# Nanobody mutants against a Pseudomonas transcription regulator

The starting design is a nanobody whose three binding loops (CDRs) rest on a mostly helical, hydrophobic face of the Pseudomonas anaerobic nitric oxide reductase transcription regulator.

Target, possibly a single domain: MPSSTSDGVGSPQTNLGLREAVDAYQKQLIQSALERHQYRWADVARALGLDRANLNRLARRLGVK

Starting binder: QLQLQESGPGLVKPSETLSLTCTVSGGSVSNVLYAWGWIRQPPGKGLEWIGHILGIGIPLYNPSLENRVTISVDTSKNQFSLKLSSVTAADTAVYYCARQSVFDLSENSFDYRGQGTLVTVSS

A model of the two together, with the target as the first chain:
Amino acid sequence: MPSSTSDGVGSPQTNLGLREAVDAYQKQLIQSALERHQYRWADVARALGLDRANLNRLARRLGVK
Amino acid sequence: QLQLQESGPGLVKPSETLSLTCTVSGGSVSNVLYAWGWIRQPPGKGLEWIGHILGIGIPLYNPSLENRVTISVDTSKNQFSLKLSSVTAADTAVYYCARQSVFDLSENSFDYRGQGTLVTVSS
């Protein structure tokens, strides 16, 4: 039971690596958009196709703000 | 204006590889804001997510299928593809290609989908 199941305490190494890669990609997209739009969050939300609240939640989760 | 069109054989023999291509027009498969995916609907059942690939080439697959699935992108033809190996009758379904925002990669968050193509696995 320790390794493969309710791995709320950890994931198989490959799955963890893929999730981390997706998170890093999302973070990079937000950071690049912030630079292009002079850190104007409303413009970033528009450029990424997100509403402002969702962008804010995602940015906080990813450690961008 | 974005259009997704599935193509490929409608009949595949058991144990062989199901191979489908999605042609994208009105957009680019290399757009970094999107992922390109495949879903299917077996007869009389709900939609099942197969997997997707980000425009930069990172794939993610449904764990129940991952040992049989390959999704790839051909940027020169603006296409992405599905290969599903070792098929059985359980793989008979309508297959759809679809687009997702990389910021919403949940299984039911497609903003565009093709018309679908039936693939039957039969001797």

Numbering is sequential along each chain and follows no antibody scheme. In the binder's CDR1, Val32 touches target Leu29 and makes a backbone hydrogen bond to target Tyr25. In CDR2, Leu54 and Ile56 lie against that tyrosine, and Leu60 meets target Leu18. In CDR3, Val102 touches target Tyr25 and makes a backbone hydrogen bond to target Gln26, while Phe103 sits in a pocket of target Gln26, Leu29, Ile30, Leu48, Leu50 and Leu58.

Every structure and binding effect described here is computed, not measured. All mutations are in the binder, and each mutant is built from and compared with the baseline, the best design so far.

## 1. Position 32

The first mutant has glutamate in place of Val32, which contacts target Tyr25 and Leu29. Predicted binding improves, and this becomes the baseline. The binder shifts, but Glu32 keeps the same contacts, so they do not explain the gain.

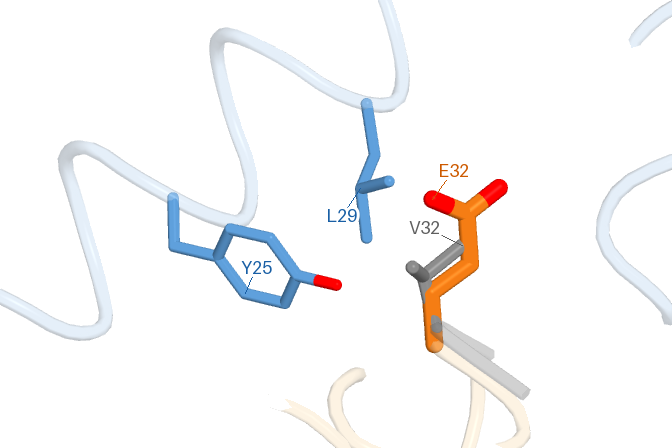
Glutamate (orange) in place of Val32 (gray), beside target Tyr25 and Leu29 (blue). Here and below, any dashes link polar atoms that lie close in one sampled model; the text follows the consensus of the predictions, so the two can differ.

## 2. Positions 32 and 103

Threonine goes in place of Glu32, beside target Tyr25 and Leu29, and tyrosine in place of Phe103, in the pocket. Should the binder carry both, its affinity is expected to fall sharply. No reliable complex emerges. Burying a hydroxyl among the target's leucines may be costly, though neither mutation is isolated.

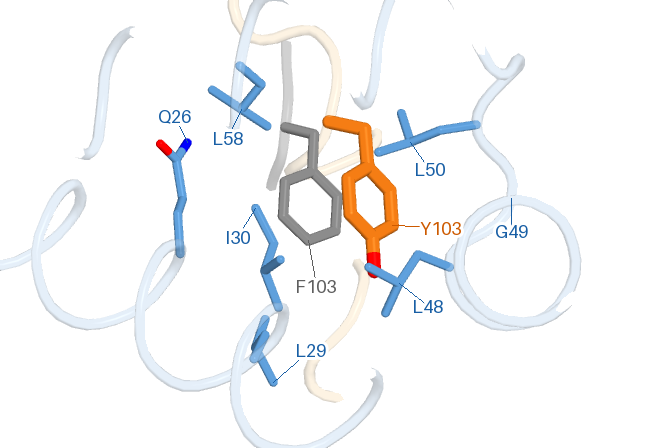
Tyrosine in place of Phe103, overlaid on the baseline pose near target Gln26, Leu29 and Ile30.

## 3. Positions 54 and 103

This mutant pairs lysine in place of Leu54, which touches target Tyr25, with tyrosine in place of the pocket's occupant, Phe103. The affinity prediction is flagged sharply down, and the binder's placement is uncertain. The recurring tyrosine is suspect, but a charge at a hydrophobic contact could also hurt.

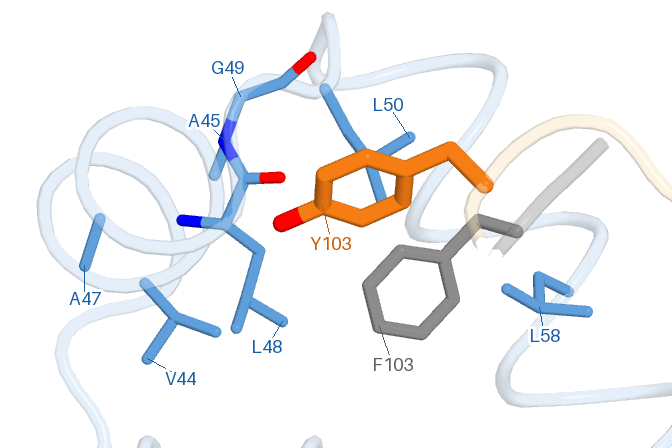
Tyrosine in place of Phe103, overlaid on the baseline pose near target Leu48, Leu50 and Leu58.

## 4. Positions 33 and 103

Glycine stands in place of Leu33, which rests on target Leu48 in the baseline, and arginine in place of Phe103 in the pocket. It would seem that the pair leaves predicted affinity far lower. Without a dependable structure the cause is an inference: arginine brings charge to a largely nonpolar site, while glycine removes a neighboring hydrophobic side chain.

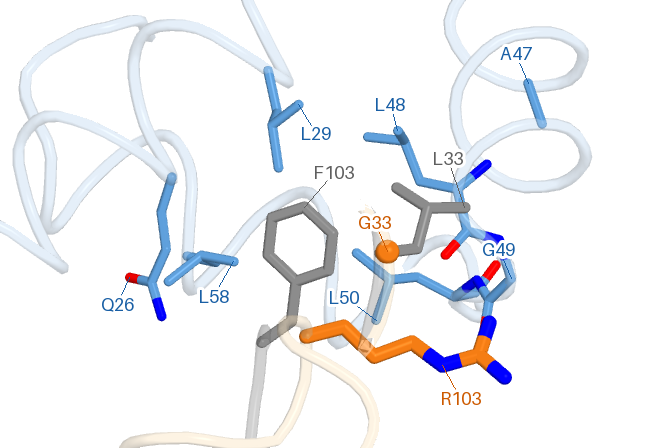
Arginine in place of Phe103 and glycine in place of Leu33, overlaid on the baseline pose near target Leu29 and Leu48.

## 5. Positions 32 and 54

Tyrosine in place of Glu32 accompanies valine in place of Leu54. Both old residues contact target Tyr25, and the glutamate also meets target Leu29. Modelled binding is down against the baseline, with no clear docking position. The ring may fit poorly, or valine may be too short.

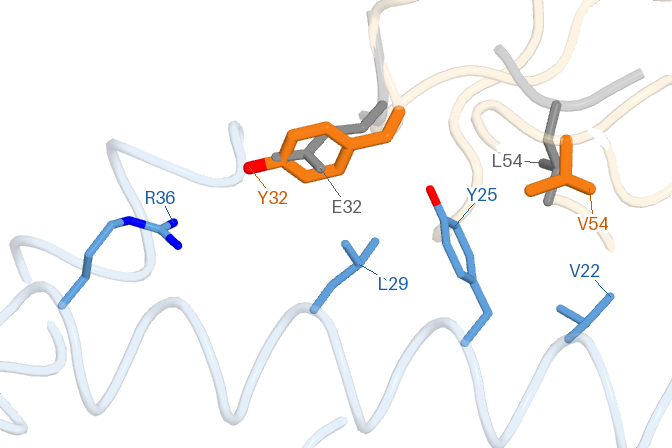
Tyrosine in place of Glu32 and valine in place of Leu54, with target Val22, Tyr25 and Leu29.

## 6. Positions 59 and 100

The mutations are threonine in place of Pro59, which grazes target Leu18, and serine in place of Gln100, which has no lasting target contact. Predicted binding improves greatly, and both join the baseline. The binder repositions, yet neither residue gains a contact. An indirect effect on loop shape is plausible, from either mutation or both.

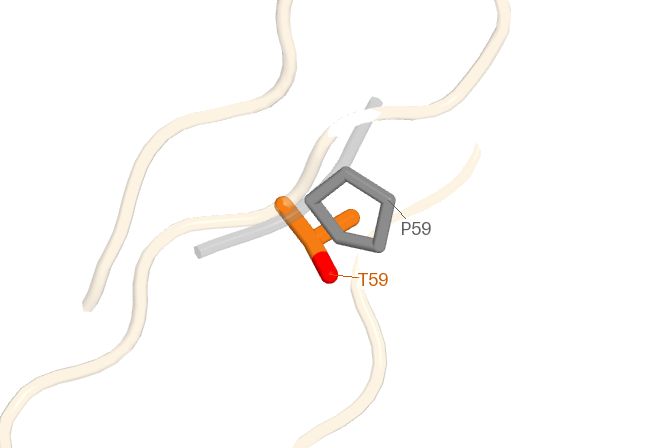
Threonine in place of Pro59, with no target residue close enough to draw.

## 7. Positions 58, 59 and 103

Methionine goes in place of Ile58, which lies against target Ala21 and Tyr25; tyrosine in place of Thr59, near target Leu18; and valine in place of Phe103 in the pocket. With all three, affinity is expected to fall steeply. No trustworthy arrangement results. Valine probably underfills the pocket, although the other mutations may contribute.

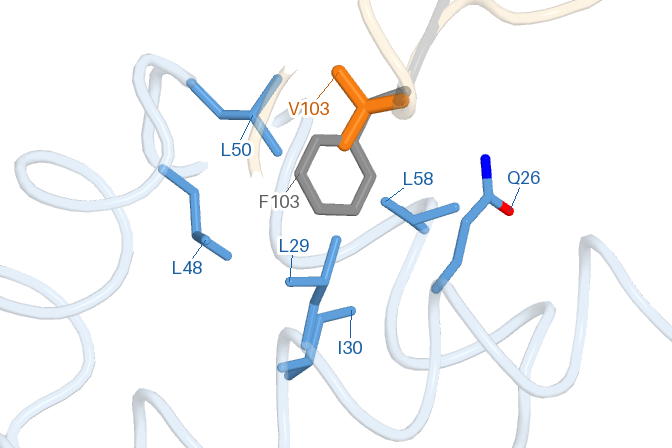
Valine in place of Phe103, among target Leu29, Ile30, Leu48 and Leu58.

## 8. Positions 33, 55 and 102

This mutant has threonine in place of Leu33, alanine in place of Gly55 and leucine in place of Val102. The old residues respectively touch target Leu48, graze target Tyr25, and engage target Tyr25 and Gln26. Computed affinity registers a large drop. Leu102 keeps its predecessor's contacts and adds packing against target Gln26, and Ala55 stays marginal, but Thr33 scarcely reaches target Leu48. That weakened contact is a plausible cause.

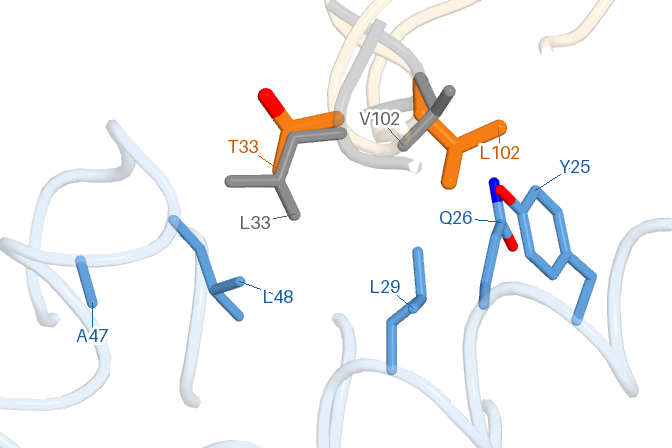
Leucine in place of Val102 and threonine in place of Leu33, with target Tyr25, Gln26 and Leu48.

## 9. Positions 32 and 54

Glutamine stands in place of Glu32, beside target Tyr25 and Leu29, and glycine in place of Leu54, now only brushing target Tyr25. These appear to leave predicted affinity much lower, and the bound geometry is unresolved. Glycine may loosen CDR2, but the glutamine's share is unknown.

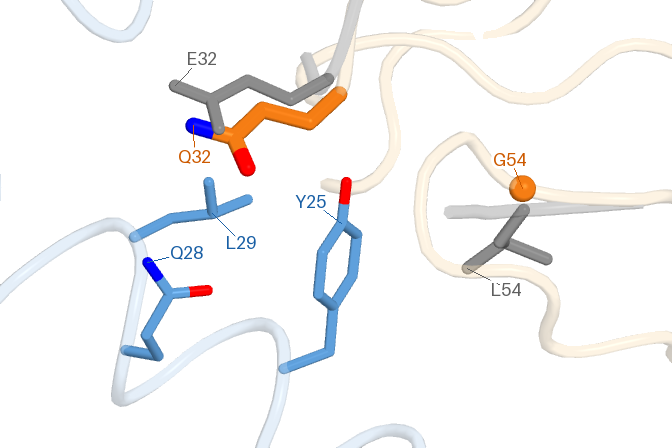
Glutamine in place of Glu32 and glycine in place of Leu54, overlaid on the baseline pose near target Tyr25, Gln28 and Leu29.

## 10. Positions 32 and 59

Arginine goes in place of Glu32, which contacts target Tyr25 and Leu29, and serine in place of Thr59, which skims target Leu18. Predicted binding is about level with the baseline, which is retained. Arg32 keeps the old contacts, leans on target Tyr25 and hydrogen bonds to target Gln28, while Ser59 remains peripheral. The tolerated charge reversal suggests that position 32 need not be acidic.

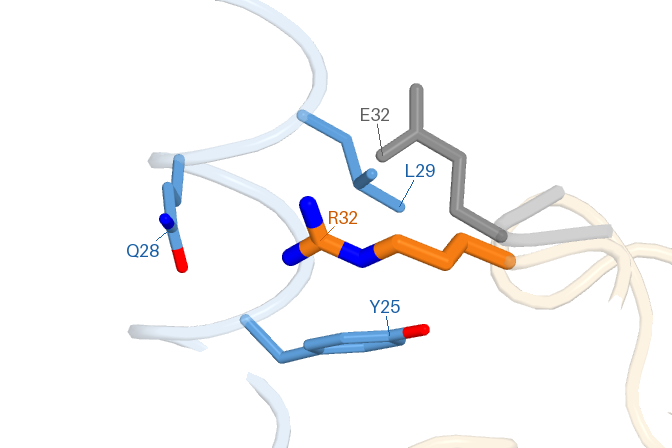
Arginine in place of Glu32, with target Tyr25, Gln28 and Leu29.

## 11. Positions 33, 55 and 60

The binder takes histidine in place of Leu33, glutamate in place of Gly55 and phenylalanine in place of Leu60. The old residues meet target Leu48, Tyr25 (faintly) and Val22, respectively. Modelled binding worsens greatly. In a shifted pose, those contacts persist and Phe60 adds target Leu18, so the contacts leave the loss unexplained.

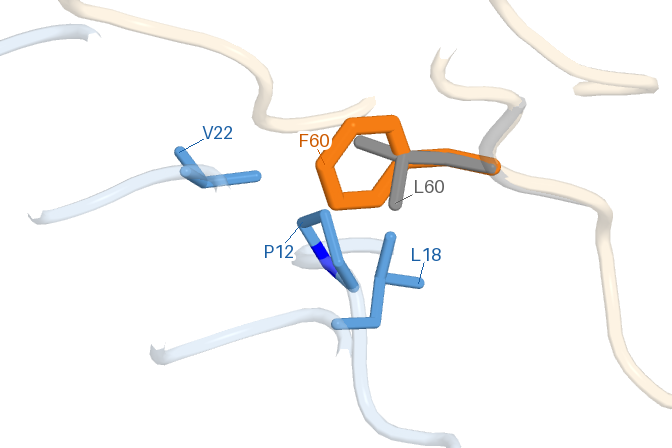
Phenylalanine in place of Leu60 near target Leu18 and Val22, with the old binder overlaid on the new pose.

## 12. Position 55

The sole mutation is phenylalanine in place of Gly55, at the edge of target Tyr25. Should the binder carry it, affinity is expected to hold roughly steady, and the baseline stands. Phe55 finds no stable target contact, so its ring apparently adds little.

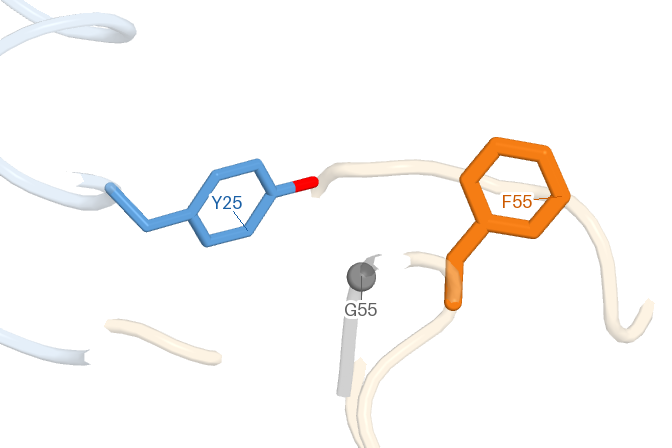
Phenylalanine in place of Gly55, with target Tyr25.

## 13. Positions 54 and 55

Tryptophan in place of Leu54 and asparagine in place of Gly55 alter two residues that only brush target Tyr25. The affinity prediction points down. Both new residues rest against that tyrosine and Trp54 reaches target Val22, but binder Leu60 loses its own contact with that valine. The large ring may gain its place at a neighbor's expense.

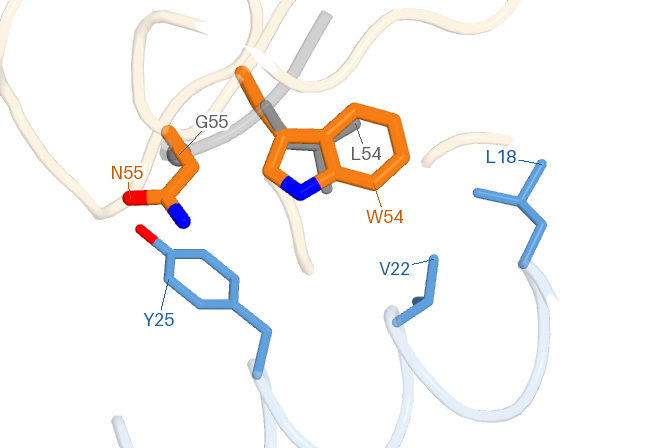
Tryptophan in place of Leu54 and asparagine in place of Gly55, with target Leu18, Val22 and Tyr25.

## 14. Position 33

This mutant has tryptophan in place of Leu33, a partner of target Leu48. It would seem to leave computed affinity far lower. Trp33 touches target Leu29 as well as Leu48, and the binder moves, suggesting that the bulk forces a poorer overall fit.

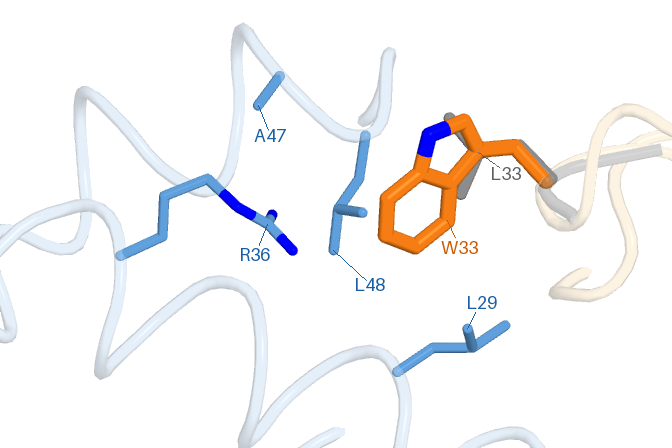
Tryptophan in place of Leu33, with target Leu29, Arg36 and Leu48.

## 15. Positions 32 and 59

Tyrosine stands in place of Glu32, next to target Tyr25 and Leu29, and arginine in place of Thr59, at the fringe of target Leu18. Predicted binding is down relative to the baseline. The contacts are unchanged and offer no explanation. Both Tyr32 mutants fare worse, but each carries a second mutation.

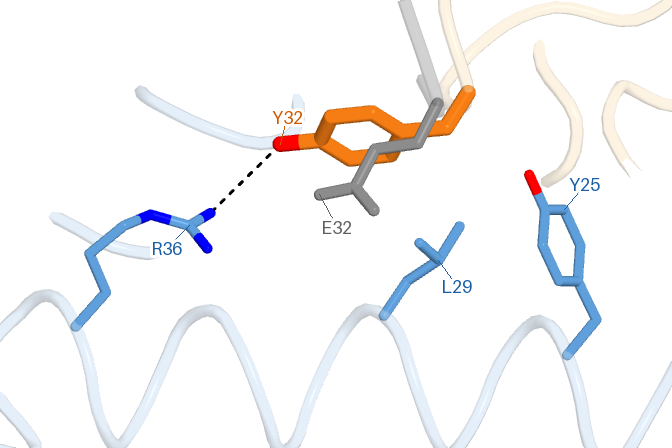
Tyrosine in place of Glu32, with target Tyr25, Leu29 and Arg36.

## 16. Position 103

Isoleucine in place of Phe103 changes only the residue in the pocket. Predicted binding worsens greatly, and no convincing complex forms. Hydrophobicity alone appears insufficient: a smaller, branched side chain probably cannot span the pocket as a flat ring does.

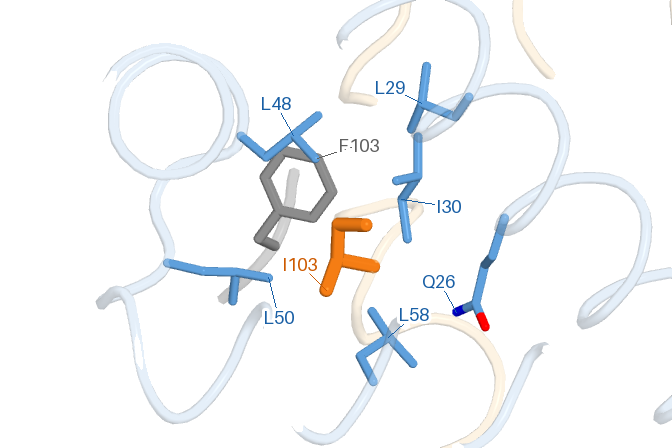
Isoleucine in place of Phe103, among target Leu29, Ile30, Leu48 and Leu58.

## 17. Positions 55 and 103

Proline goes in place of Gly55, which grazes target Tyr25, and tryptophan in place of Phe103 in the pocket. With both, affinity is expected to rise, and the mutant becomes the baseline. Pro55 lies against target Tyr25. Trp103 keeps every pocket contact and hydrogen bonds to the backbone of target Leu48, presumably through its ring NH, so its polar group has a partner. Either mutation could supply the gain.

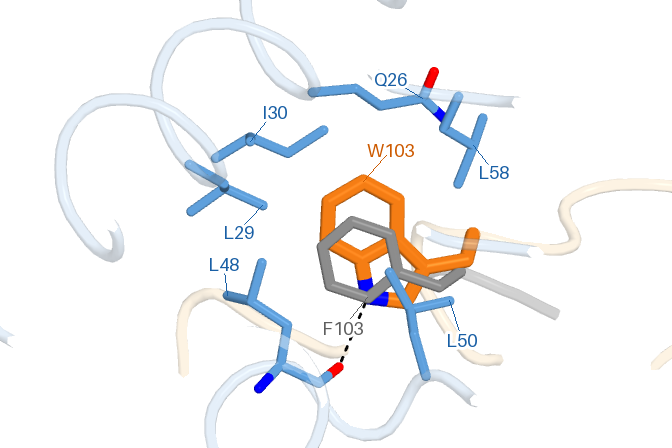
Tryptophan in place of Phe103, among target Gln26, Leu29, Leu48 and Leu50.

## 18. Positions 32, 56 and 60

This mutant has isoleucine in place of Glu32, beside target Tyr25 and Leu29; asparagine in place of Ile56, on target Tyr25; and valine in place of Leu60, on target Leu18. Computed affinity registers a gain, and all three enter the baseline. Ile32 and Asn56 keep the old contacts. As the pose shifts, Val60 adds target Gly17 and binder Leu54 gains target Ala21. The shorter valine may let CDR2 settle closer, though no mutation is isolated.

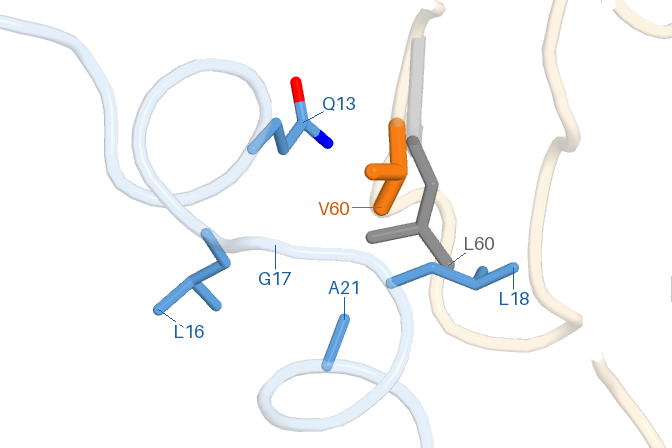
Valine in place of Leu60 near target Gly17, Leu18 and Ala21, with the old binder overlaid on the new pose.

## 19. Positions 54, 102 and 107

Histidine goes in place of Leu54, which touches target Ala21 and Val22; leucine in place of Val102, against target Tyr25 and Gln26; and threonine in place of Glu107, which skims target Leu18. Together they appear to leave predicted affinity far lower, with no well-defined placement. Polar histidine may suit its nonpolar neighbors poorly, and Leu102 again accompanies a large loss, but the effects cannot be separated.

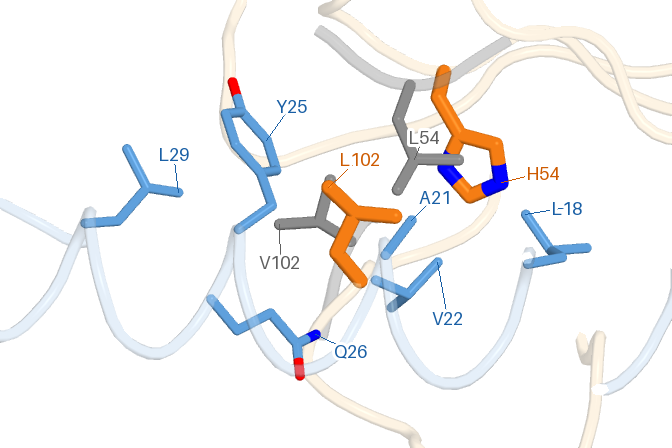
Leucine in place of Val102 and histidine in place of Leu54, with target Ala21, Val22, Tyr25 and Gln26.

## The best design and what the target favors

Mutant 18 is the best overall, with a confidently modelled interface and far better predicted binding than the start. Its mutated residues are Ile32, Pro55, Asn56, Thr59, Val60, Ser100 and Trp103.

Final binder: QLQLQESGPGLVKPSETLSLTCTVSGGSVSNILYAWGWIRQPPGKGLEWIGHILPNGITVYNPSLENRVTISVDTSKNQFSLKLSSVTAADTAVYYCARSSVWDLSENSFDYRGQGTLVTVSS

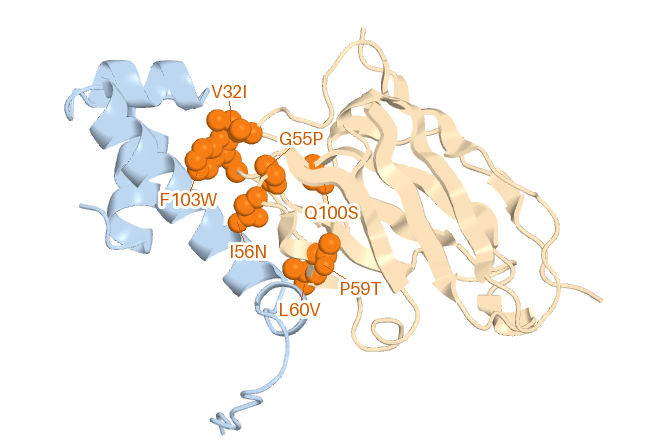
The final complex, with the target pale blue, the binder pale orange and side chains that differ from the start as orange spheres.

The predictions favor a large hydrophobic ring at binder position 103, either phenylalanine or tryptophan, the latter also bonding to the backbone of target Leu48. Around it they favor modest aliphatic side chains: Leu33 on target Leu48, Leu54 on target Ala21 and Val22, Val60 on target Gly17 and Leu18, and Val102 on target Tyr25 with its backbone bond to target Gln26. Binder Pro55 and Asn56 also contact target Tyr25, while framework Trp49 and CDR3 Leu105 cover target Leu18 and Val22, respectively.

Binder position 32 accommodates glutamate, arginine or isoleucine in the combinations tried, each keeping the backbone bond to target Tyr25. Binder Thr59 and Ser100 are favored as a pair despite making little contact.

The predictions most clearly disfavor isoleucine at binder position 103 and tryptophan at 33. Tyrosine, arginine or valine at 103, leucine at 102 and replacements of Leu54 also fare poorly, though only tested alongside other mutations. Added contacts alone are a poor guide, since several bulkier mutants touch more of this target and are predicted to bind it less well.